The starting design is a nanobody directed at bacterial translation initiation factor IF-1, and it rests against the target with its framework as well as its CDR loops. All structures and outcomes here are computed, with each swap's effect inferred from a predicted complex rather than measured.

Target: MKNKDTIEVEGVVKATLPNALFSVKLDNGHELHATLGGRLKMHRINIMPGDRVVVNVSIYDWGKGRITYRK

Starting nanobody: EVQLVESGGGLVQAGGSLRLFCAASGFISSDARLAWLRQAPGKRREWVALINSEGLTLYADSVKDRFTISRDNAKNTVSLQMNSLKPEDTAIYFCARVIRDESPLWGQGTQVTVSS

A model of the two together, with the target as the first chain:
């Protein structure tokens, strides 16, 4: 999978949302909606409010991302 | 036509600091982000920090709390303050302009070398 136009940023999960989305808040207060990355889904990792995560965010659209790692 | 020129790179010992500067010439639209990316030998380019025209920032997790991106809209410049440098931060650093639906534009780069 190509990651050349994404940036991996840290944030905190604020809520689970419908359609398998998560609200993630970054340390600067910016909030985005993220999907669960395939690796985490394959390993059946549960993401819950309060978890610190790494999110791949497109450099073109900072409102959406994909959770790739639970810290 | 926009041109980006980086400066401030050099050799520094681990734990040290450097400040990179980037001057942008030409018009930068309000929907453009300014950014830093880096490429170490044998590695893929990675985005390090971005800042939009309103000052909202994104930082790669690997540099969060160590690097600070700033922009001066009046002078059309962006800078990157790099603290607590590590050997793994060694790379060519490029200043970039990012606009939705366009390929990013970046300059020639400036070398940062962090020795242990």
């Amino acid at each position: 999978m190509k990651n050349k136009d994404t940036i991996e940023v840290e944030g905190v999960v604020k809520a689970t949302l419908p359609n398998a989305l998560f609200s993630v808040k970054l340390d600067n207060g910016h909030e985005l909606h993220a999907t669960l990355g395939g690796r985490l889904k394959m390993h059946r990792i549960n993401i819950m409010p309060g978890d610190r995560v790494v999110v791949n965010v497109s450099i073109y659209d900072w409102g959406k991302g994909r959770i790739t790692y639970r810290k | 036509e926009v041109q980006l020129v980086e400066s401030g790179g050099g050799l520094v010992q681990a734990g040290g600091s450097l400040r990179l500067f980037c001057a942008a010439s030409g018009f930068i639209s309000s929907d453009a982000r300014l950014a830093w990316l880096r490429q170490a030998p044998g590695k893929r380019r990675e985005w390090v920090a971005l800042i939009n025209s309103e000052g909202l920032t994104l930082y790669a997790d690997s540099v969060k709390d160590r690097f600070t991106i700033s922009r001066d809209n009046a002078k059309n410049t962006v800078s990157l303050q790099m603290n607590s440098l590590k050997p793994e931060d060694t790379a060519i650093y490029f200043c970039a302009r990012v606009i939705r639906d366009e390929s990013p534009l970046w300059g020639q780069g400036t070398q940062v070398t962090v020795s242990s």

Numbering runs sequentially along each chain. The nanobody's Arg33, Leu50, Asn52, Leu56 and Leu58 gather around target Trp62, while its Val98 and Pro104 lie against target Tyr60. In the framework, Trp47 covers target Ile7 and Ile59, and Asp61 and Lys64 form salt bridges. Each mutant is made from and compared with the parent, the best design so far. Swaps always refer to the nanobody.

What does Arg33Ala/Leu56Phe do in CDR1 and CDR2?

Result: The mutant is a poorer predicted binder. Arg33 hydrogen-bonds to the backbone of target Tyr60 and leans on Trp62, whereas the short alanine makes no lasting contact. Phe56 keeps leucine's contact with target His30 but loses Trp62. Either swap could be responsible.

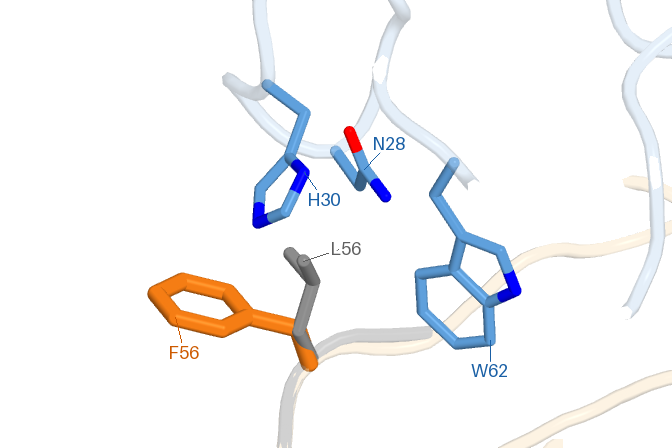
Leu56Phe near target Asn28, His30 and Trp62, with the old side chain gray, the new one orange and target residues blue. In every panel, a dashed line is a polar contact in that particular model; the text goes by what most predictions agree on, which may be fewer bonds.

How does Asn52Asp fare in CDR2?

Result: Predicted affinity falls sharply. Asn52 sits against target Trp62, and the mutant cannot be placed with confidence. Aspartate keeps the shape but adds a negative charge, which may be costly beside an aromatic ring in this setting.

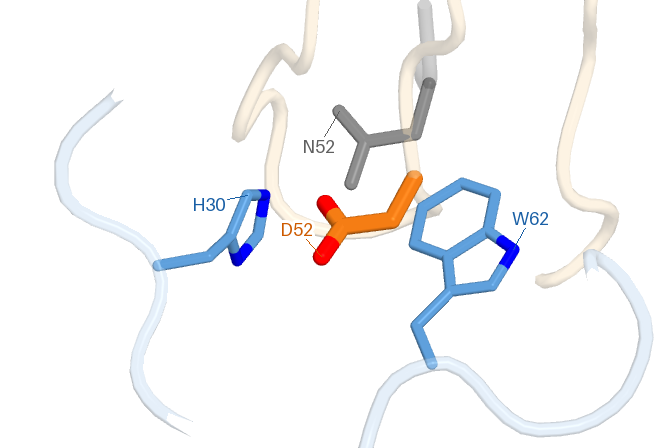
Asn52Asp near target His30 and Trp62.

What happens with Leu56His/Leu58Ile?

Result: The pair is strongly disfavored by the calculation, and no reliable pose emerges. Both CDR2 leucines touch target Trp62 in the parent. Histidine is more polar and isoleucine branches nearer the backbone, so either might spoil the fit.

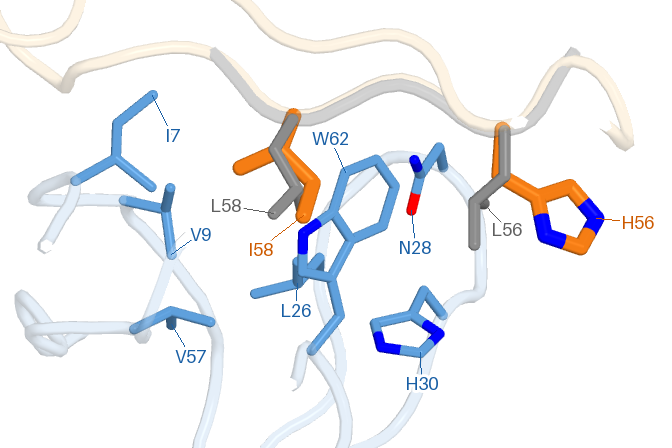
Leu56His/Leu58Ile overlaid on the parent's pose, near target Ile7, His30 and Trp62.

What about Glu102Met in CDR3?

Result: This mutant is expected to be a weaker binder. It trades a charged side chain for a nonpolar one, yet both only graze target Tyr60, so the contacts do not explain the decline.

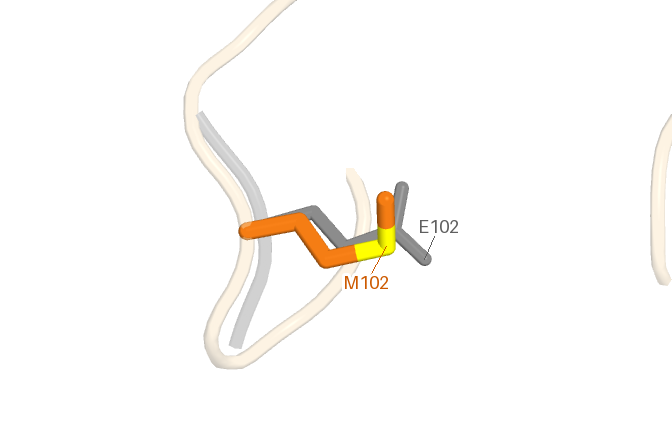
Glu102Met, with no target residue close enough to draw.

How does Leu56Tyr compare with the parent?

Result: Predicted affinity falls. Leucine nestles against target His30 and Trp62, while tyrosine merely brushes Trp62. Nanobody Arg33 also loses its hydrogen bond to target Tyr60, although the backbone of Glu102 gains one to that residue. The larger ring seems to fit less well and unsettle the surrounding interface.

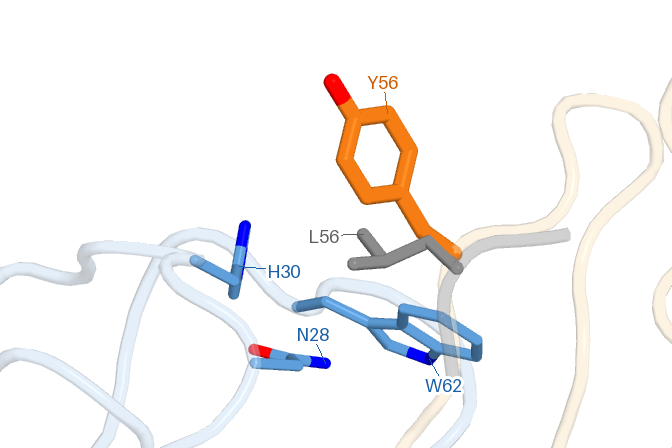
Leu56Tyr near target Asn28, His30 and Trp62.

And Leu58Tyr, nearby in CDR2?

Result: The mutant is a much poorer predicted binder. Leu58 lies against target Trp62, but with tyrosine the binding position becomes uncertain. There may be too little room for a rigid ring and its hydroxyl.

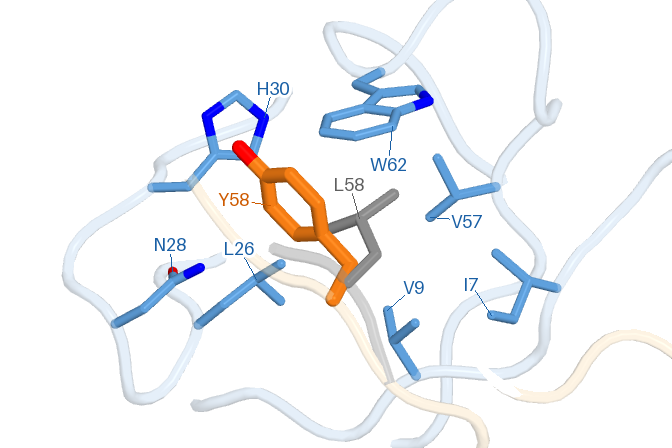
Leu58Tyr overlaid on the parent's pose, near target Ile7, His30 and Trp62.

What does the smaller side chain of Leu58Val do?

Result: Predicted affinity drops steeply, again without a dependable pose. Valine is nonpolar but shorter, and may not reach target Trp62 as leucine does. Hydrophobicity alone appears insufficient here.

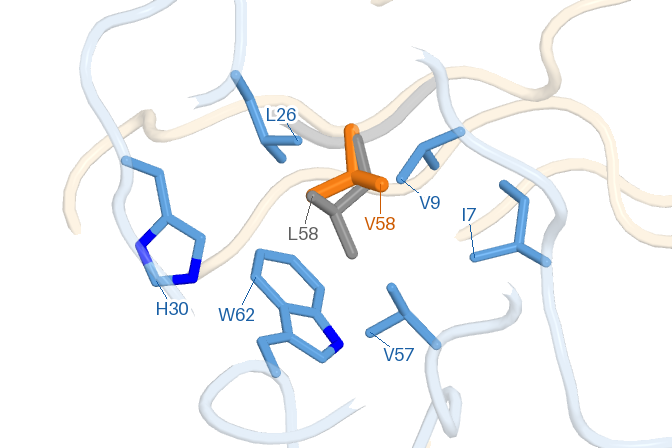
Leu58Val overlaid on the parent's pose, near target Ile7, Val9 and Trp62.

How does Leu50Tyr/Leu58Asn fare?

Result: The calculation strongly disfavors it and finds no convincing placement. In the parent, Leu50 fits among target Ile7, Ile59 and Trp62, and Leu58 also meets Trp62. The swaps bring bulk and polarity into this greasy patch, and their effects cannot be separated here.

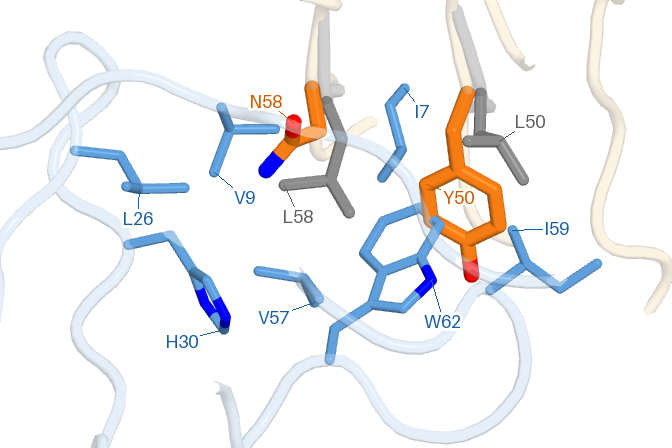
Leu50Tyr/Leu58Asn overlaid on the parent's pose, near target Ile7, Ile59 and Trp62.

What does Leu58Asn do alone?

Result: It is expected to be a far weaker binder, and its pose is unresolved. Asparagine roughly matches leucine's outline but offers target Trp62 a polar amide, suggesting that this site needs nonpolar character as well as shape. Since this swap suffices for a large loss, the cost of Leu50Tyr remains unknown.

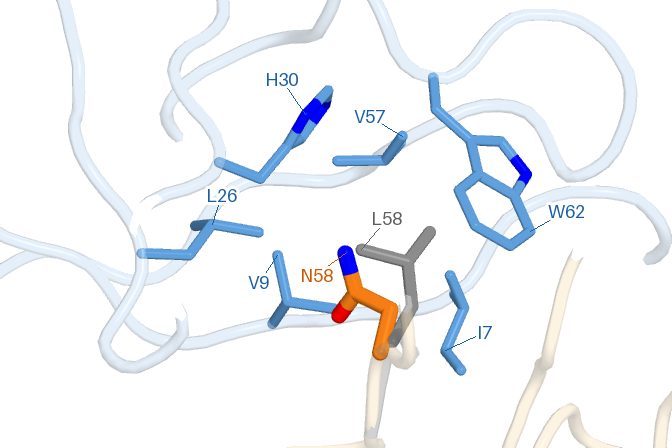
Leu58Asn overlaid on the parent's pose, near target Ile7, Val9 and Trp62.

What is the effect of Ile51Leu in CDR2?

Result: Predicted affinity falls a long way, and the complex has no trustworthy arrangement. Ile51 has only a glancing contact with target Trp62, which cannot readily explain this. It may instead support the loop that presents its neighbours.

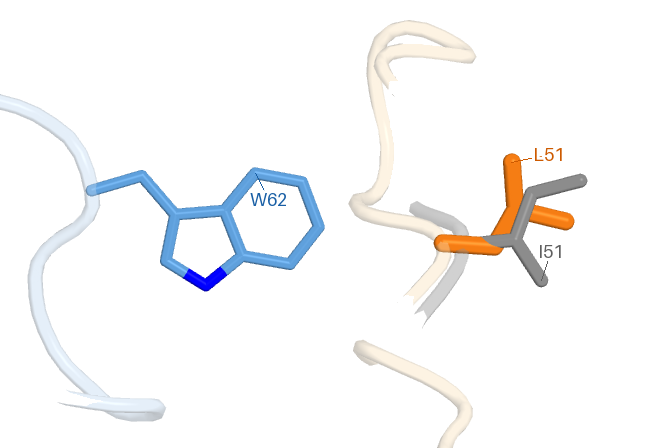
Ile51Leu overlaid on the parent's pose, near target Trp62.

What comes of Leu58Phe/Glu102Leu?

Result: This is a much poorer predicted binder, with no settled pose. A ring replaces the leucine against target Trp62, and a leucine replaces the glutamate skimming Tyr60. Other single swaps at both positions were disfavored, so both could contribute.

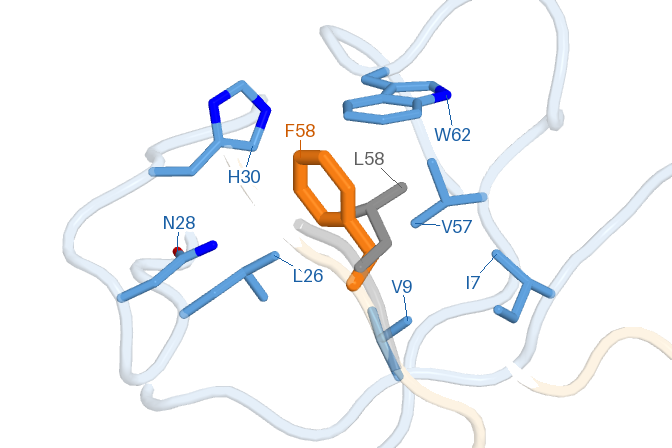
Leu58Phe overlaid on the parent's pose, near target Ile7, His30 and Trp62.

How does Thr57Pro affect the design?

Result: The mutant is disfavored by the calculation. The backbone hydrogen bond from this CDR2 position to target Asn28 survives, and nanobody Leu56 gains contact with Asn28. These contacts do not account for the loss, though proline might strain the backbone.

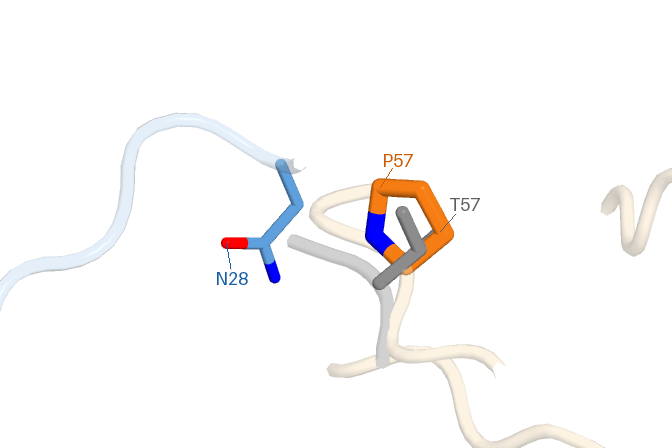
Thr57Pro beside target Asn28.

What does Ile99Leu do in CDR3?

Result: Predicted affinity rises, and this mutant becomes the parent. Both side chains make only slight contact with target Tyr60, so no new interaction explains the gain. Moving the branch point away from the backbone may help the loop settle.

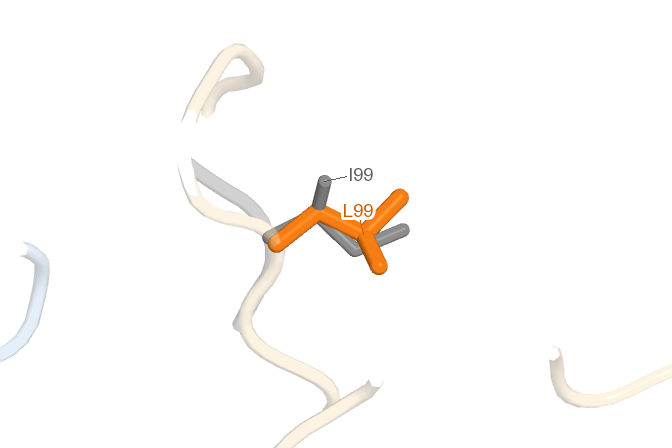
Ile99Leu, with no target residue close enough to draw.

With Leu99 in place, how does Leu56Phe/Pro104Asp fare?

Result: The mutant is expected to bind far more weakly and cannot be positioned reliably. It puts a ring where leucine meets target His30 and Trp62, and a charge where CDR3's proline lies on target Tyr60. Either change could disturb the nonpolar packing.

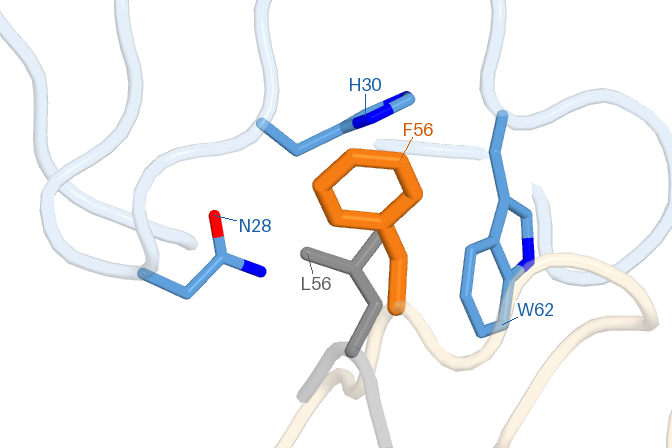
Leu56Phe near target Asn28, His30 and Trp62.

What does Asn52Asp do in this parent?

Result: Predicted affinity again falls sharply. This time a pose is found, with Asp52 against target Trp62 just as asparagine was. Nanobody Trp47 loses its packing with target Asp5, and nanobody Asp61 gains contact with the like-charged target Glu10. These shifts do not clearly explain so large a drop.

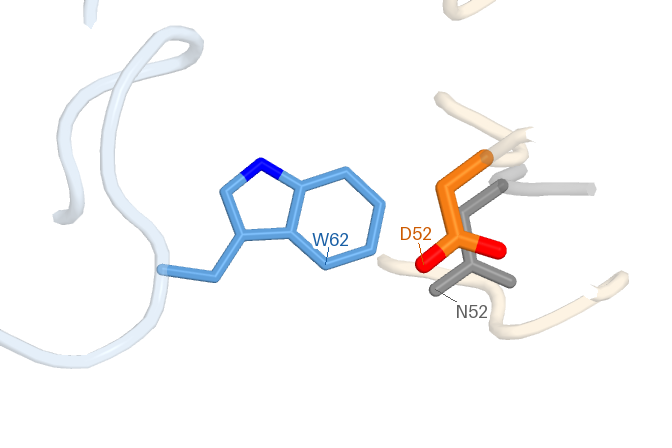
Asn52Asp beside target Trp62.

And Asn52Asp/Ser103Pro together?

Result: The pair is favored by the calculation and becomes the parent, retaining Leu99. Asp52 still rests on target Trp62, and Pro103 in CDR3, like serine, hardly reaches target Tyr60. Nanobody Arg33 gains a hydrogen bond to the backbone of target Ile59.

Comparison with the previous mutant shows that Pro103 makes the difference when Asp52 is present, perhaps by stiffening CDR3. Proline was not tried alone, so whether Asp52 adds anything is unknown.

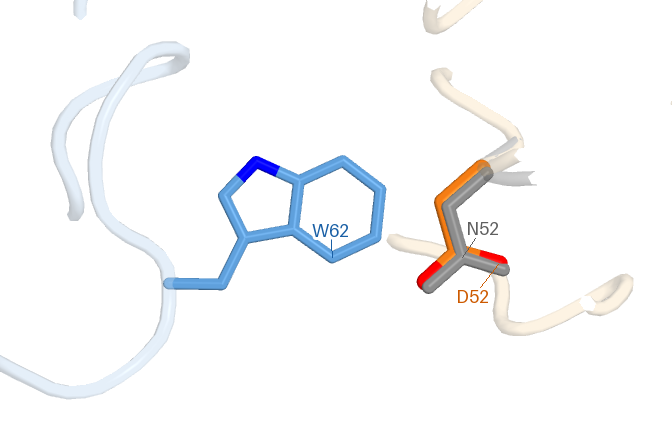
Asn52Asp, from Asn52Asp/Ser103Pro, beside target Trp62.

What happens with Arg33Leu/Tyr59Asn?

Result: The mutant is a far poorer predicted binder, with no credible pose. Leucine's side chain cannot reproduce arginine's hydrogen bonds to the backbone of target Ile59 and Tyr60. Nanobody Tyr59, in CDR2, only skirts target Ile7, Glu8 and Val9, but its replacement may matter too.

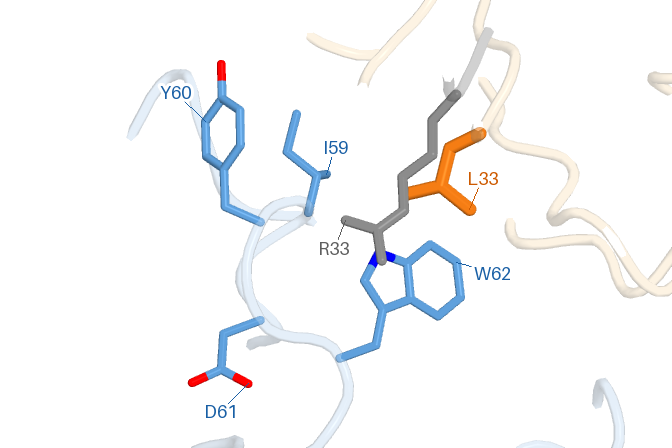
Arg33Leu near target Ile59, Tyr60, Asp61 and Trp62.

The best design overall carries Asn52Asp/Ile99Leu/Ser103Pro. It is expected to be a much stronger binder than the starting nanobody, and its interface is predicted with confidence.

Final nanobody: EVQLVESGGGLVQAGGSLRLFCAASGFISSDARLAWLRQAPGKRREWVALIDSEGLTLYADSVKDRFTISRDNAKNTVSLQMNSLKPEDTAIYFCARVLRDEPPLWGQGTQVTVSS

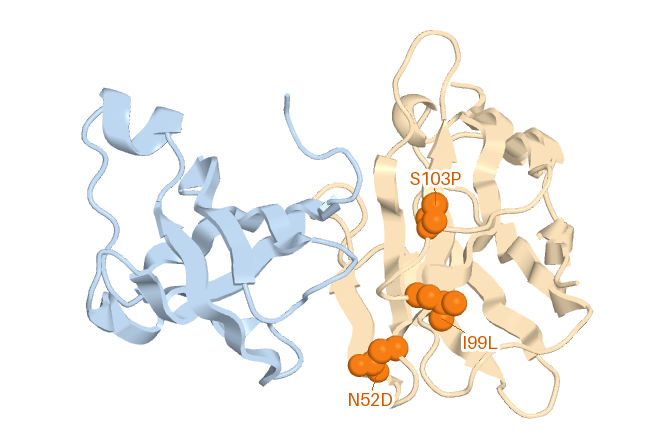
The final complex, with the target pale blue, the nanobody pale orange and the changed side chains as orange spheres.

For this target, the predictions favor a close nonpolar fit around its Trp62, Ile7 and Ile59, supplied by the nanobody's Trp47, Leu50, Leu56 and Leu58. Position 58 appears especially demanding, as larger, smaller and polar replacements are all strongly disfavored. Leucine is also preferred over tyrosine at 56, and Ile51 and Thr57 are best kept.

The favored design uses Arg33 to hydrogen-bond to the target backbone at Ile59 and Tyr60, with Val98 packing on those same residues. Nanobody Asp61 pairs with target Lys71, and nanobody Lys64 with target Glu10 and Asp27, although these framework charges were never varied. In CDR3, the predictions favor Leu99 and, alongside Asp52, Pro103, probably for loop shape more than direct contact. They argue against rings at 56 and 58, a nonpolar residue at 102, and Asp52 without Pro103.